# Fitting a nanobody to a helix and loop on Darcynin 1

This site on Darcynin 1, a protein from Pseudomonadota, posed a problem of mixed chemistry. One helix carried charged side chains right beside greasy ones, and it led into a loop that offered exposed backbone. A binder had to cover the nonpolar surface while leaving the neighboring polar groups with either a partner or access to water.

Target sequence: MITVFVLLKTTTAWLRLPRKERNRIADRVLAEVLSDGKVTLRMFDAEAFTARCTDVAMFQAEDMQSFYYAIERLRDSELITTPYFEIAEIIPTIEDGFKAFEKQTH

Starting nanobody (VHH): QVQLQESGGGLVQAGGSLRLSCAASGSDFPIYIMGWYRQAPGKQREFVAISSENGTNYAGSVKGRFTISRDNAKNTVYLQMNSLEPEDTAVYYCNVIKGWRAYWGQGTQVTVSA

In silico complex, binder last:
Amino acid sequence: MITVFVLLKTTTAWLRLPRKERNRIADRVLAEVLSDGKVTLRMFDAEAFTARCTDVAMFQAEDMQSFYYAIERLRDSELITTPYFEIAEIIPTIEDGFKAFEKQTH
Amino acid sequence: QVQLQESGGGLVQAGGSLRLSCAASGSDFPIYIMGWYRQAPGKQREFVAISSENGTNYAGSVKGRFTISRDNAKNTVYLQMNSLEPEDTAVYYCNVIKGWRAYWGQGTQVTVSA
Repeated sequence: MITVFVLLKTTTAWLRLPRKERNRIADRVLAEVLSDGKVTLRMFDAEAFTARCTDVAMFQAEDMQSFYYAIERLRDSELITTPYFEIAEIIPTIEDGFKAFEKQTH
Repeated sequence: QVQLQESGGGLVQAGGSLRLSCAASGSDFPIYIMGWYRQAPGKQREFVAISSENGTNYAGSVKGRFTISRDNAKNTVYLQMNSLEPEDTAVYYCNVIKGWRAYWGQGTQVTVSA
């Protein structure tokens, strides 16, 4: 299990859409992105707190390959190709990695 | 906010069947992706089954034994679990994705005895 934080920025094209249309596009794209069930998603609003991104997408994936397939589906999707969002950063992590390392004695 | 309530868990002997239900409430809009995950004691949460408008997918360990289905009028997803094995013992969680948010139920225990 890995956790990958994807920092996203909205574009003007996204902001000009009615909320109903934004919701429809998001739901359709996420159904494809998450279609294999090996990756789950939580979204966090960041716009009020940083200029680095507007949103943080926390992906929890079984492994790096599962995340790679999900991010490829996202990059091919309407959300990125229009673009409605830009990927500002991708930050892969291991939760409690140092604790696990200490238990393995290396 | 979407709220999820799982039901249908319990204790069953190996070879038996259970049907899990997950009802979504607190939303006036359709839910397009719903799924089931499970977590056994001391193990990480694992994928079981997912249903979207584009079809269904299953974990290899449950393929052919479990069937996901949904009732869109009730915003309810079901998991029919047949030919249960002791290795299927876990807390089963419903998951839905709506409006950029993942929602999780509190879980329902499934215990399969030899």

All structures and outcomes here were computed, with effects on binding estimated from modelled complexes and never measured. Residues are numbered sequentially along each chain, without an antibody numbering scheme.

In the starting model, the binder's CDR1 and CDR3 lay against the target helix around D27, L30, A31 and L34, while CDR2 and nearby framework residues met the target loop at D36 and G37. A script chose the mutations, and each step was made on and compared with the working design, meaning the best one so far.

## CDR2 and CDR1 where the helix meets the loop

The first step, N57->Y in CDR2, lowered predicted affinity. The binder's N57 had rested against target D36 and hydrogen bonded to its backbone. With tyrosine there, the complex could not be modelled with confidence, so there were no reliable new contacts to read. A short amide suits a close approach to a peptide backbone, and a bulky ring probably could not reproduce that geometry. N57 was kept.

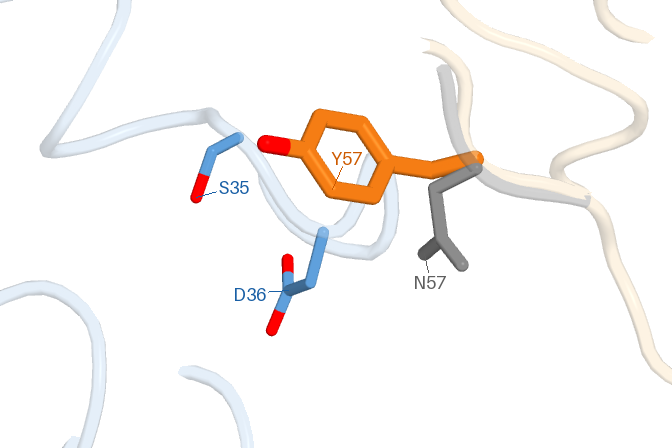
N57->Y laid onto the earlier design's pose, with the old side chain in gray, the new one in orange and target S35 and D36 in blue. Only one of the repeated predictions is pictured each time, with dashes for its possible hydrogen bonds; the discussion ignores those that don't recur across predictions.

With I33->Y in CDR1, predicted affinity was essentially unchanged. The isoleucine had covered target A31 and L34, whereas the tyrosine lay against D27, R28 and A31, and the binder shifted its pose. Binder Y37 lost its hydrogen bond to the target G37 backbone and its contact with T40, and binder I50 came away from G37. New contacts on the helix seem to have offset losses around the loop. The mutation was not adopted.

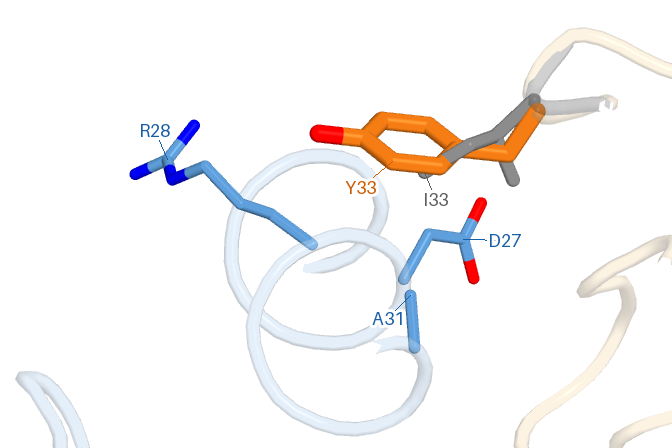
I33->Y beside target D27, R28 and A31, with the old binder laid onto the new pose.

Predicted affinity fell with I50->Y in CDR2. The binder's I50 had sat against target G37, and the variant gave no trustworthy pose. Because glycine has no side chain, a partner can come very close to its backbone, which may have left too little room for a tyrosine.

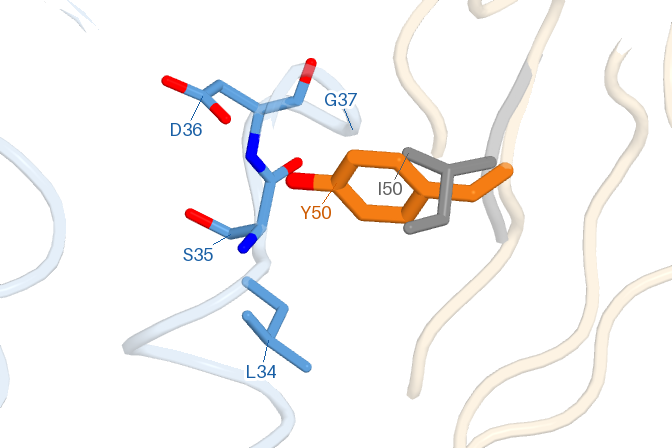
I50->Y laid onto the earlier design's pose, near target L34, S35, D36 and G37.

I50->P, at the same position, also gave lower predicted affinity. Again the binder could not be placed reliably, so the fate of the contact with target G37 was unknown. Proline restricts the backbone and removes an amide hydrogen, so it may have distorted this stretch of the binder as well as offering a different shape.

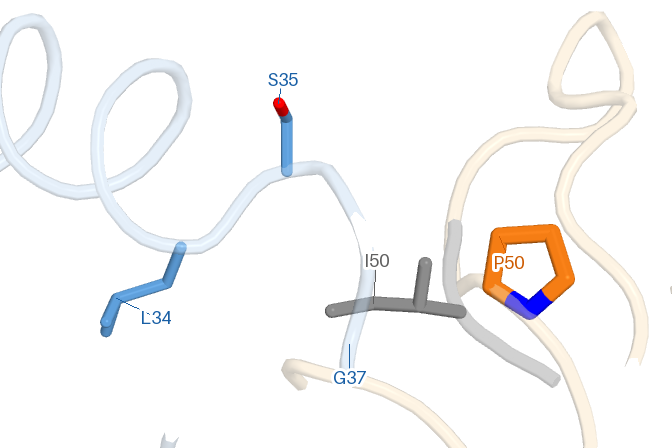
I50->P laid onto the earlier design's pose, near target L34, S35 and G37.

The next step was I50->F, and predicted affinity was lower here too. No dependable pose emerged to show what replaced the isoleucine against target G37. Since phenylalanine lacks tyrosine's hydroxyl, that group was unlikely to be the whole trouble with Y50. Together, the variants suggested that this spot suited a medium-sized aliphatic residue with an ordinary backbone, and I50 stayed.

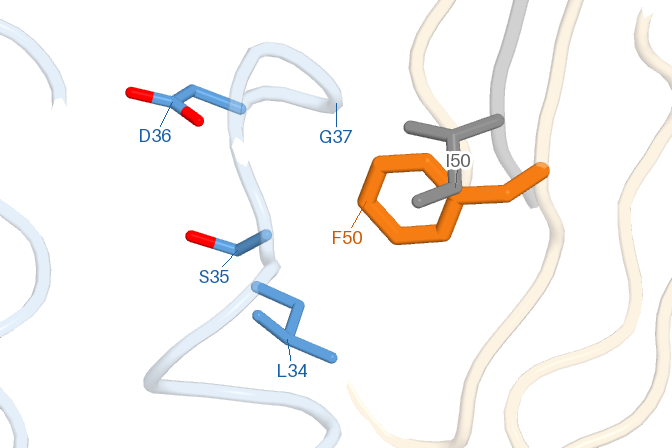
I50->F with target L34, S35, D36 and G37.

## The rim of the interface

A102->S in CDR3 raised predicted affinity. The alanine had only grazed target L41, and the serine did the same, so the contacts did not explain the gain. A small hydroxyl group might be more comfortable at a partly exposed edge, or might influence the loop's shape, but both ideas were conjecture. S102 entered the working design.

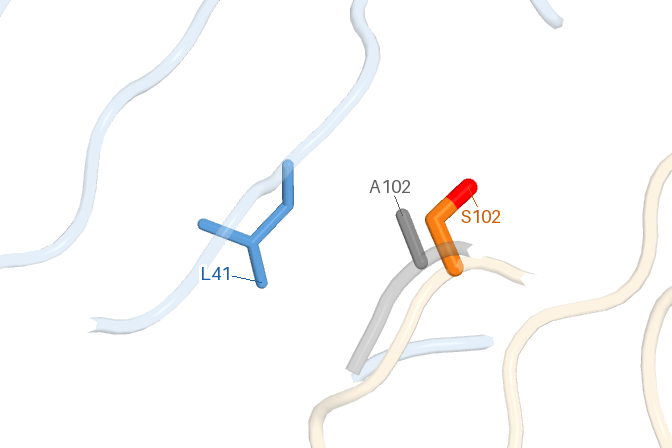
A102->S next to target L41.

F29->L in CDR1 left predicted affinity about where it was. The binder's phenylalanine had leaned on target K20, while the leucine found no consistent partner. Losing that contact at no evident cost suggested that it had contributed little overall. The working design retained F29.

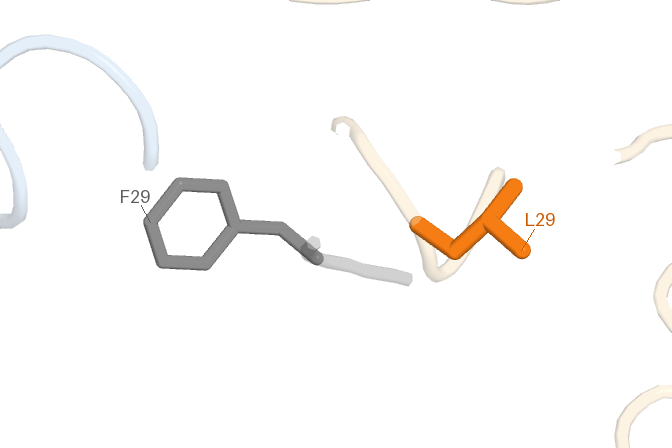
F29->L with the old binder laid onto the new pose and no target residue near enough to draw.

When the mutation was F29->S instead, predicted affinity was higher. Serine also gave up target K20 and merely brushed D27, and binder K98 lost its close packing against D27 while keeping their salt bridge. Nothing in these contacts accounted for an improvement. Given the neutral result with leucine, one reasonable inference was that a small polar residue suited this edge better than a large greasy one. S29 was carried forward alongside S102.

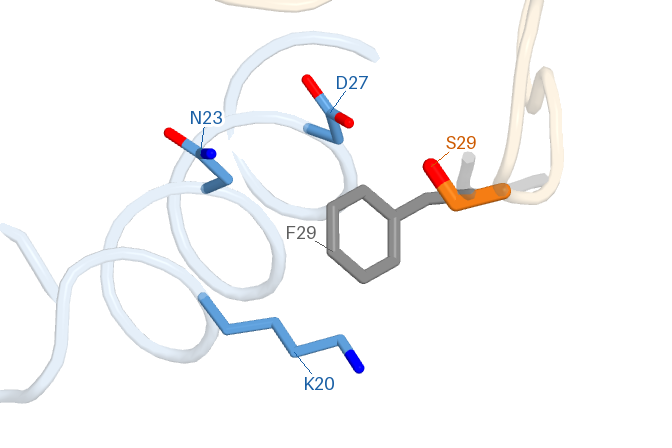
F29->S with target K20, N23 and D27.

## The hydrophobic pocket

W100->Y in CDR3 resulted in lower predicted affinity. The binder's tryptophan had nestled among target W14, A26, L30, M43, L79 and F85, a pocket of aromatic and aliphatic side chains. Tyrosine kept only W14 and A26. Burying a hydroxyl without a hydrogen bond partner is costly, which may have kept the ring from settling against the rest of the lining. The mutation was dropped.

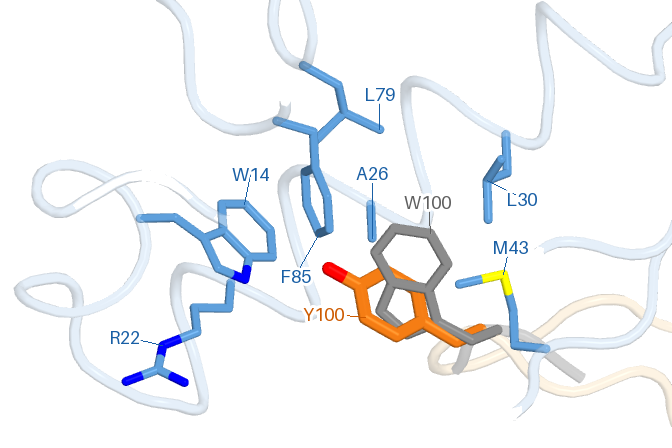
W100->Y among target W14, R22, A26, L30, M43, L79 and F85.

## Along the face of the helix

One step combined I33->M in CDR1 with N54->T in CDR2, and predicted affinity went down. Methionine touched target A31 and L34, as isoleucine had, and threonine added a glancing contact with S35 to the existing faint one with E32. Elsewhere, binder Y32 gained contact with target A31 and K98 packed against D27 again, but I50 lost a contact it had by then with target D36.

Binder E53 also came close to target E32. Repulsion between those carboxylates was a plausible cost, although the loss could not be assigned to either mutation alone. Neither was kept.

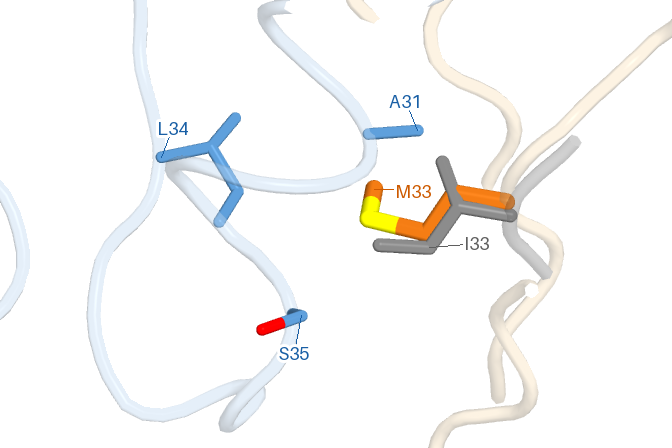
I33->M, from I33->M/N54->T, with target A31, L34 and S35.

Y32->F in CDR1 made no appreciable difference to predicted affinity. Both rings lay against target D27 and R28. Charged residues have nonpolar methylene groups that a ring can cover, and in this working design the hydroxyl appeared to add little. Y32 remained.

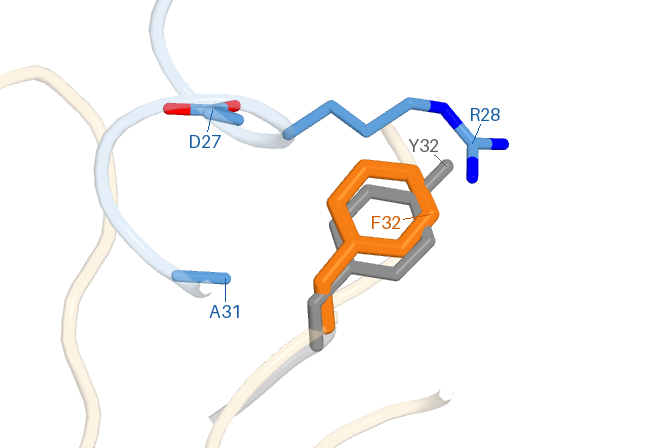
Y32->F with target D27, R28 and A31.

After Y32->G, predicted affinity was lower. Glycine made no lasting contact where the ring had covered target D27 and R28. Binder I50 also lost target D36 and I97 lost L34, although W100 picked up L41. Read alongside the phenylalanine result, this pointed to the ring as the useful part of Y32, with glycine's flexibility perhaps adding to the cost. The tyrosine was again retained.

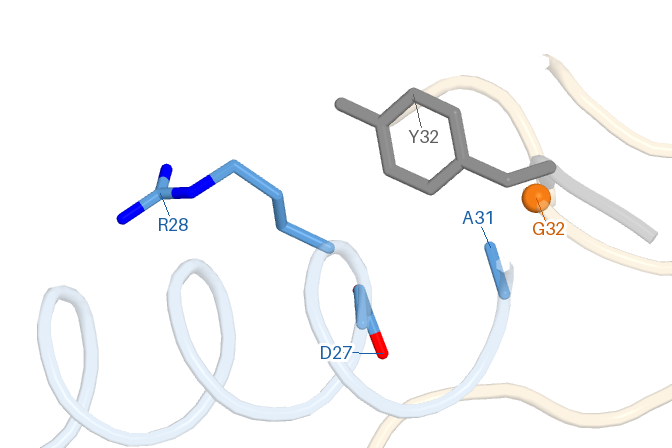
Y32->G with target D27, R28 and A31.

K98->R in CDR3 gave much lower predicted affinity. The binder's lysine had formed a salt bridge with target D27, but arginine made only marginal contact with it. Binder Y32 lost target R28, and I50 lost D36 and G37. New contacts from binder I33, F47 and W100 to target L30, D36 and L41, respectively, did not compensate. Positive charge alone was evidently insufficient, perhaps because the longer side chain and its flat guanidinium group could not take up lysine's position. K98 stayed.

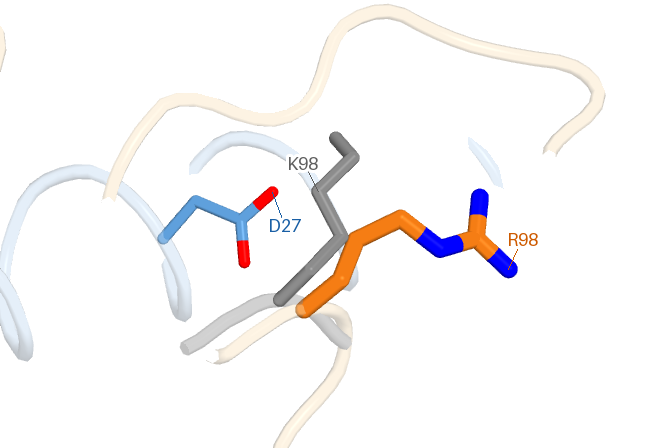
K98->R beside target D27.

With I33->V in CDR1, predicted affinity dropped steeply. Valine still touched target A31 but no longer reached L34, and binder Y32 lost its contact with R28. Removing a single methylene probably left a gap against the helix. Tyrosine at this position had also given up L34, but it had found other contacts, whereas valine gained none. The working design kept I33.

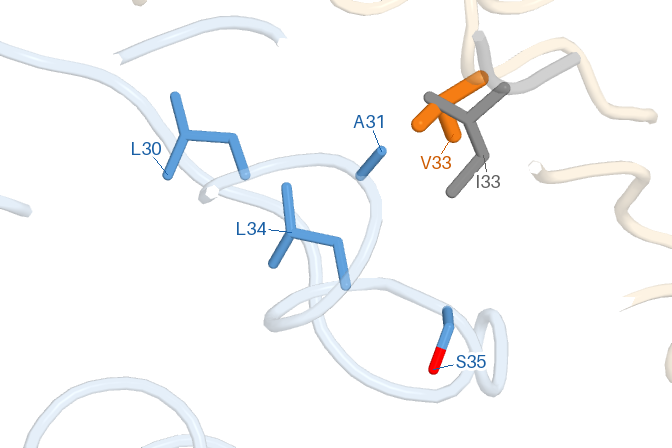
I33->V with target L30, A31, L34 and S35.

## CDR3 between the pocket and the helix

The paired CDR3 mutations G99->A/W100->F gave higher predicted affinity. A99 preserved the backbone hydrogen bond to target D27 and added contact with N23. F100 met the same pocket lining as tryptophan had: target W14, A26, L30, M43, L79 and F85. Nearby, binder I97 gained packing against target L30, and K98 against D27.

Alanine may have steadied the loop while phenylalanine supplied a fully nonpolar ring. That reading fit the idea that tyrosine's hydroxyl had been the difficulty at position 100, though tyrosine had been tried only beside G99. Neither mutation was tested alone, so the credit belonged to the pair, and both joined the working design.

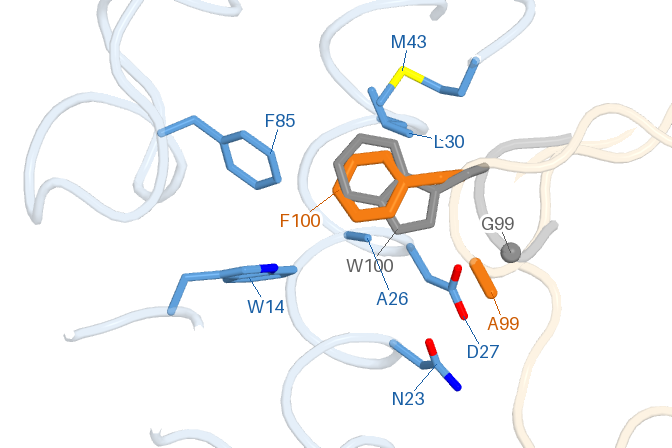
G99->A/W100->F with target W14, N23, A26, D27, L30, M43 and F85.

K98->H in CDR3 left predicted affinity far lower. Lysine had both packed against target D27 and formed a salt bridge with it, while histidine offered only a hydrogen bond. Binder Y32 lost target D27 and R28, and I33 traded L34 for L30, while F47 gained D36. Histidine is shorter and mostly uncharged near neutral pH. Together with the arginine result, this suggested that the position depended on both lysine's charge and its shape, and K98 was retained.

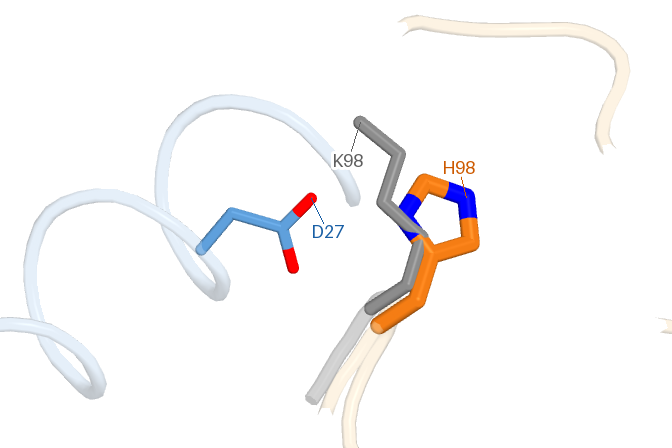
K98->H beside target D27.

## The whole interface

The best design carried F29->S/G99->A/W100->F/A102->S. Its predicted affinity was far higher than that of the starting nanobody, and its interface was modelled with moderate confidence.

Final sequence: QVQLQESGGGLVQAGGSLRLSCAASGSDSPIYIMGWYRQAPGKQREFVAISSENGTNYAGSVKGRFTISRDNAKNTVYLQMNSLEPEDTAVYYCNVIKAFRSYWGQGTQVTVSA

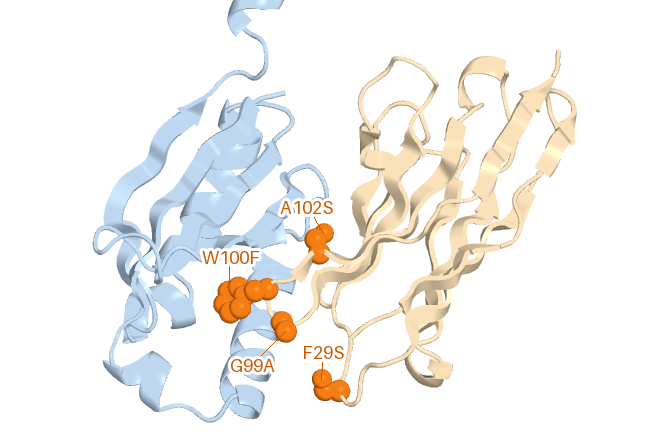
The final complex, with the target in pale blue, the binder in pale orange and the side chains that differ from the start as orange spheres.

The predictions favored a binder that filled the target's hydrophobic pocket and paired precisely with D27. In CDR3, that meant a hydrophobic aromatic ring at 100, best as phenylalanine together with alanine at 99, and lysine at 98 for the salt bridge. Along the helix, they favored isoleucine at binder position 33 to span target A31 and L34, and an aromatic ring at 32 over D27 and R28. In the final model, Y32 also hydrogen bonded to R28.

At the target loop, the preferred binder residues remained I50 for close packing and N57 for its hydrogen bond to the backbone. Binder Y37 and F47 at the loop and I97 on the helix also made contacts, but were never varied. At the rim, serine was favored at 29 and 102, for reasons the contacts left open.

The predictions argued against tyrosine at 57 or 100, aromatic rings or proline at 50, glycine at 32, and possibly any shift that brought binder E53 near target E32. Seemingly conservative swaps deserved particular caution, since the largest losses in predicted affinity came from valine at 33 and from arginine or histidine at 98.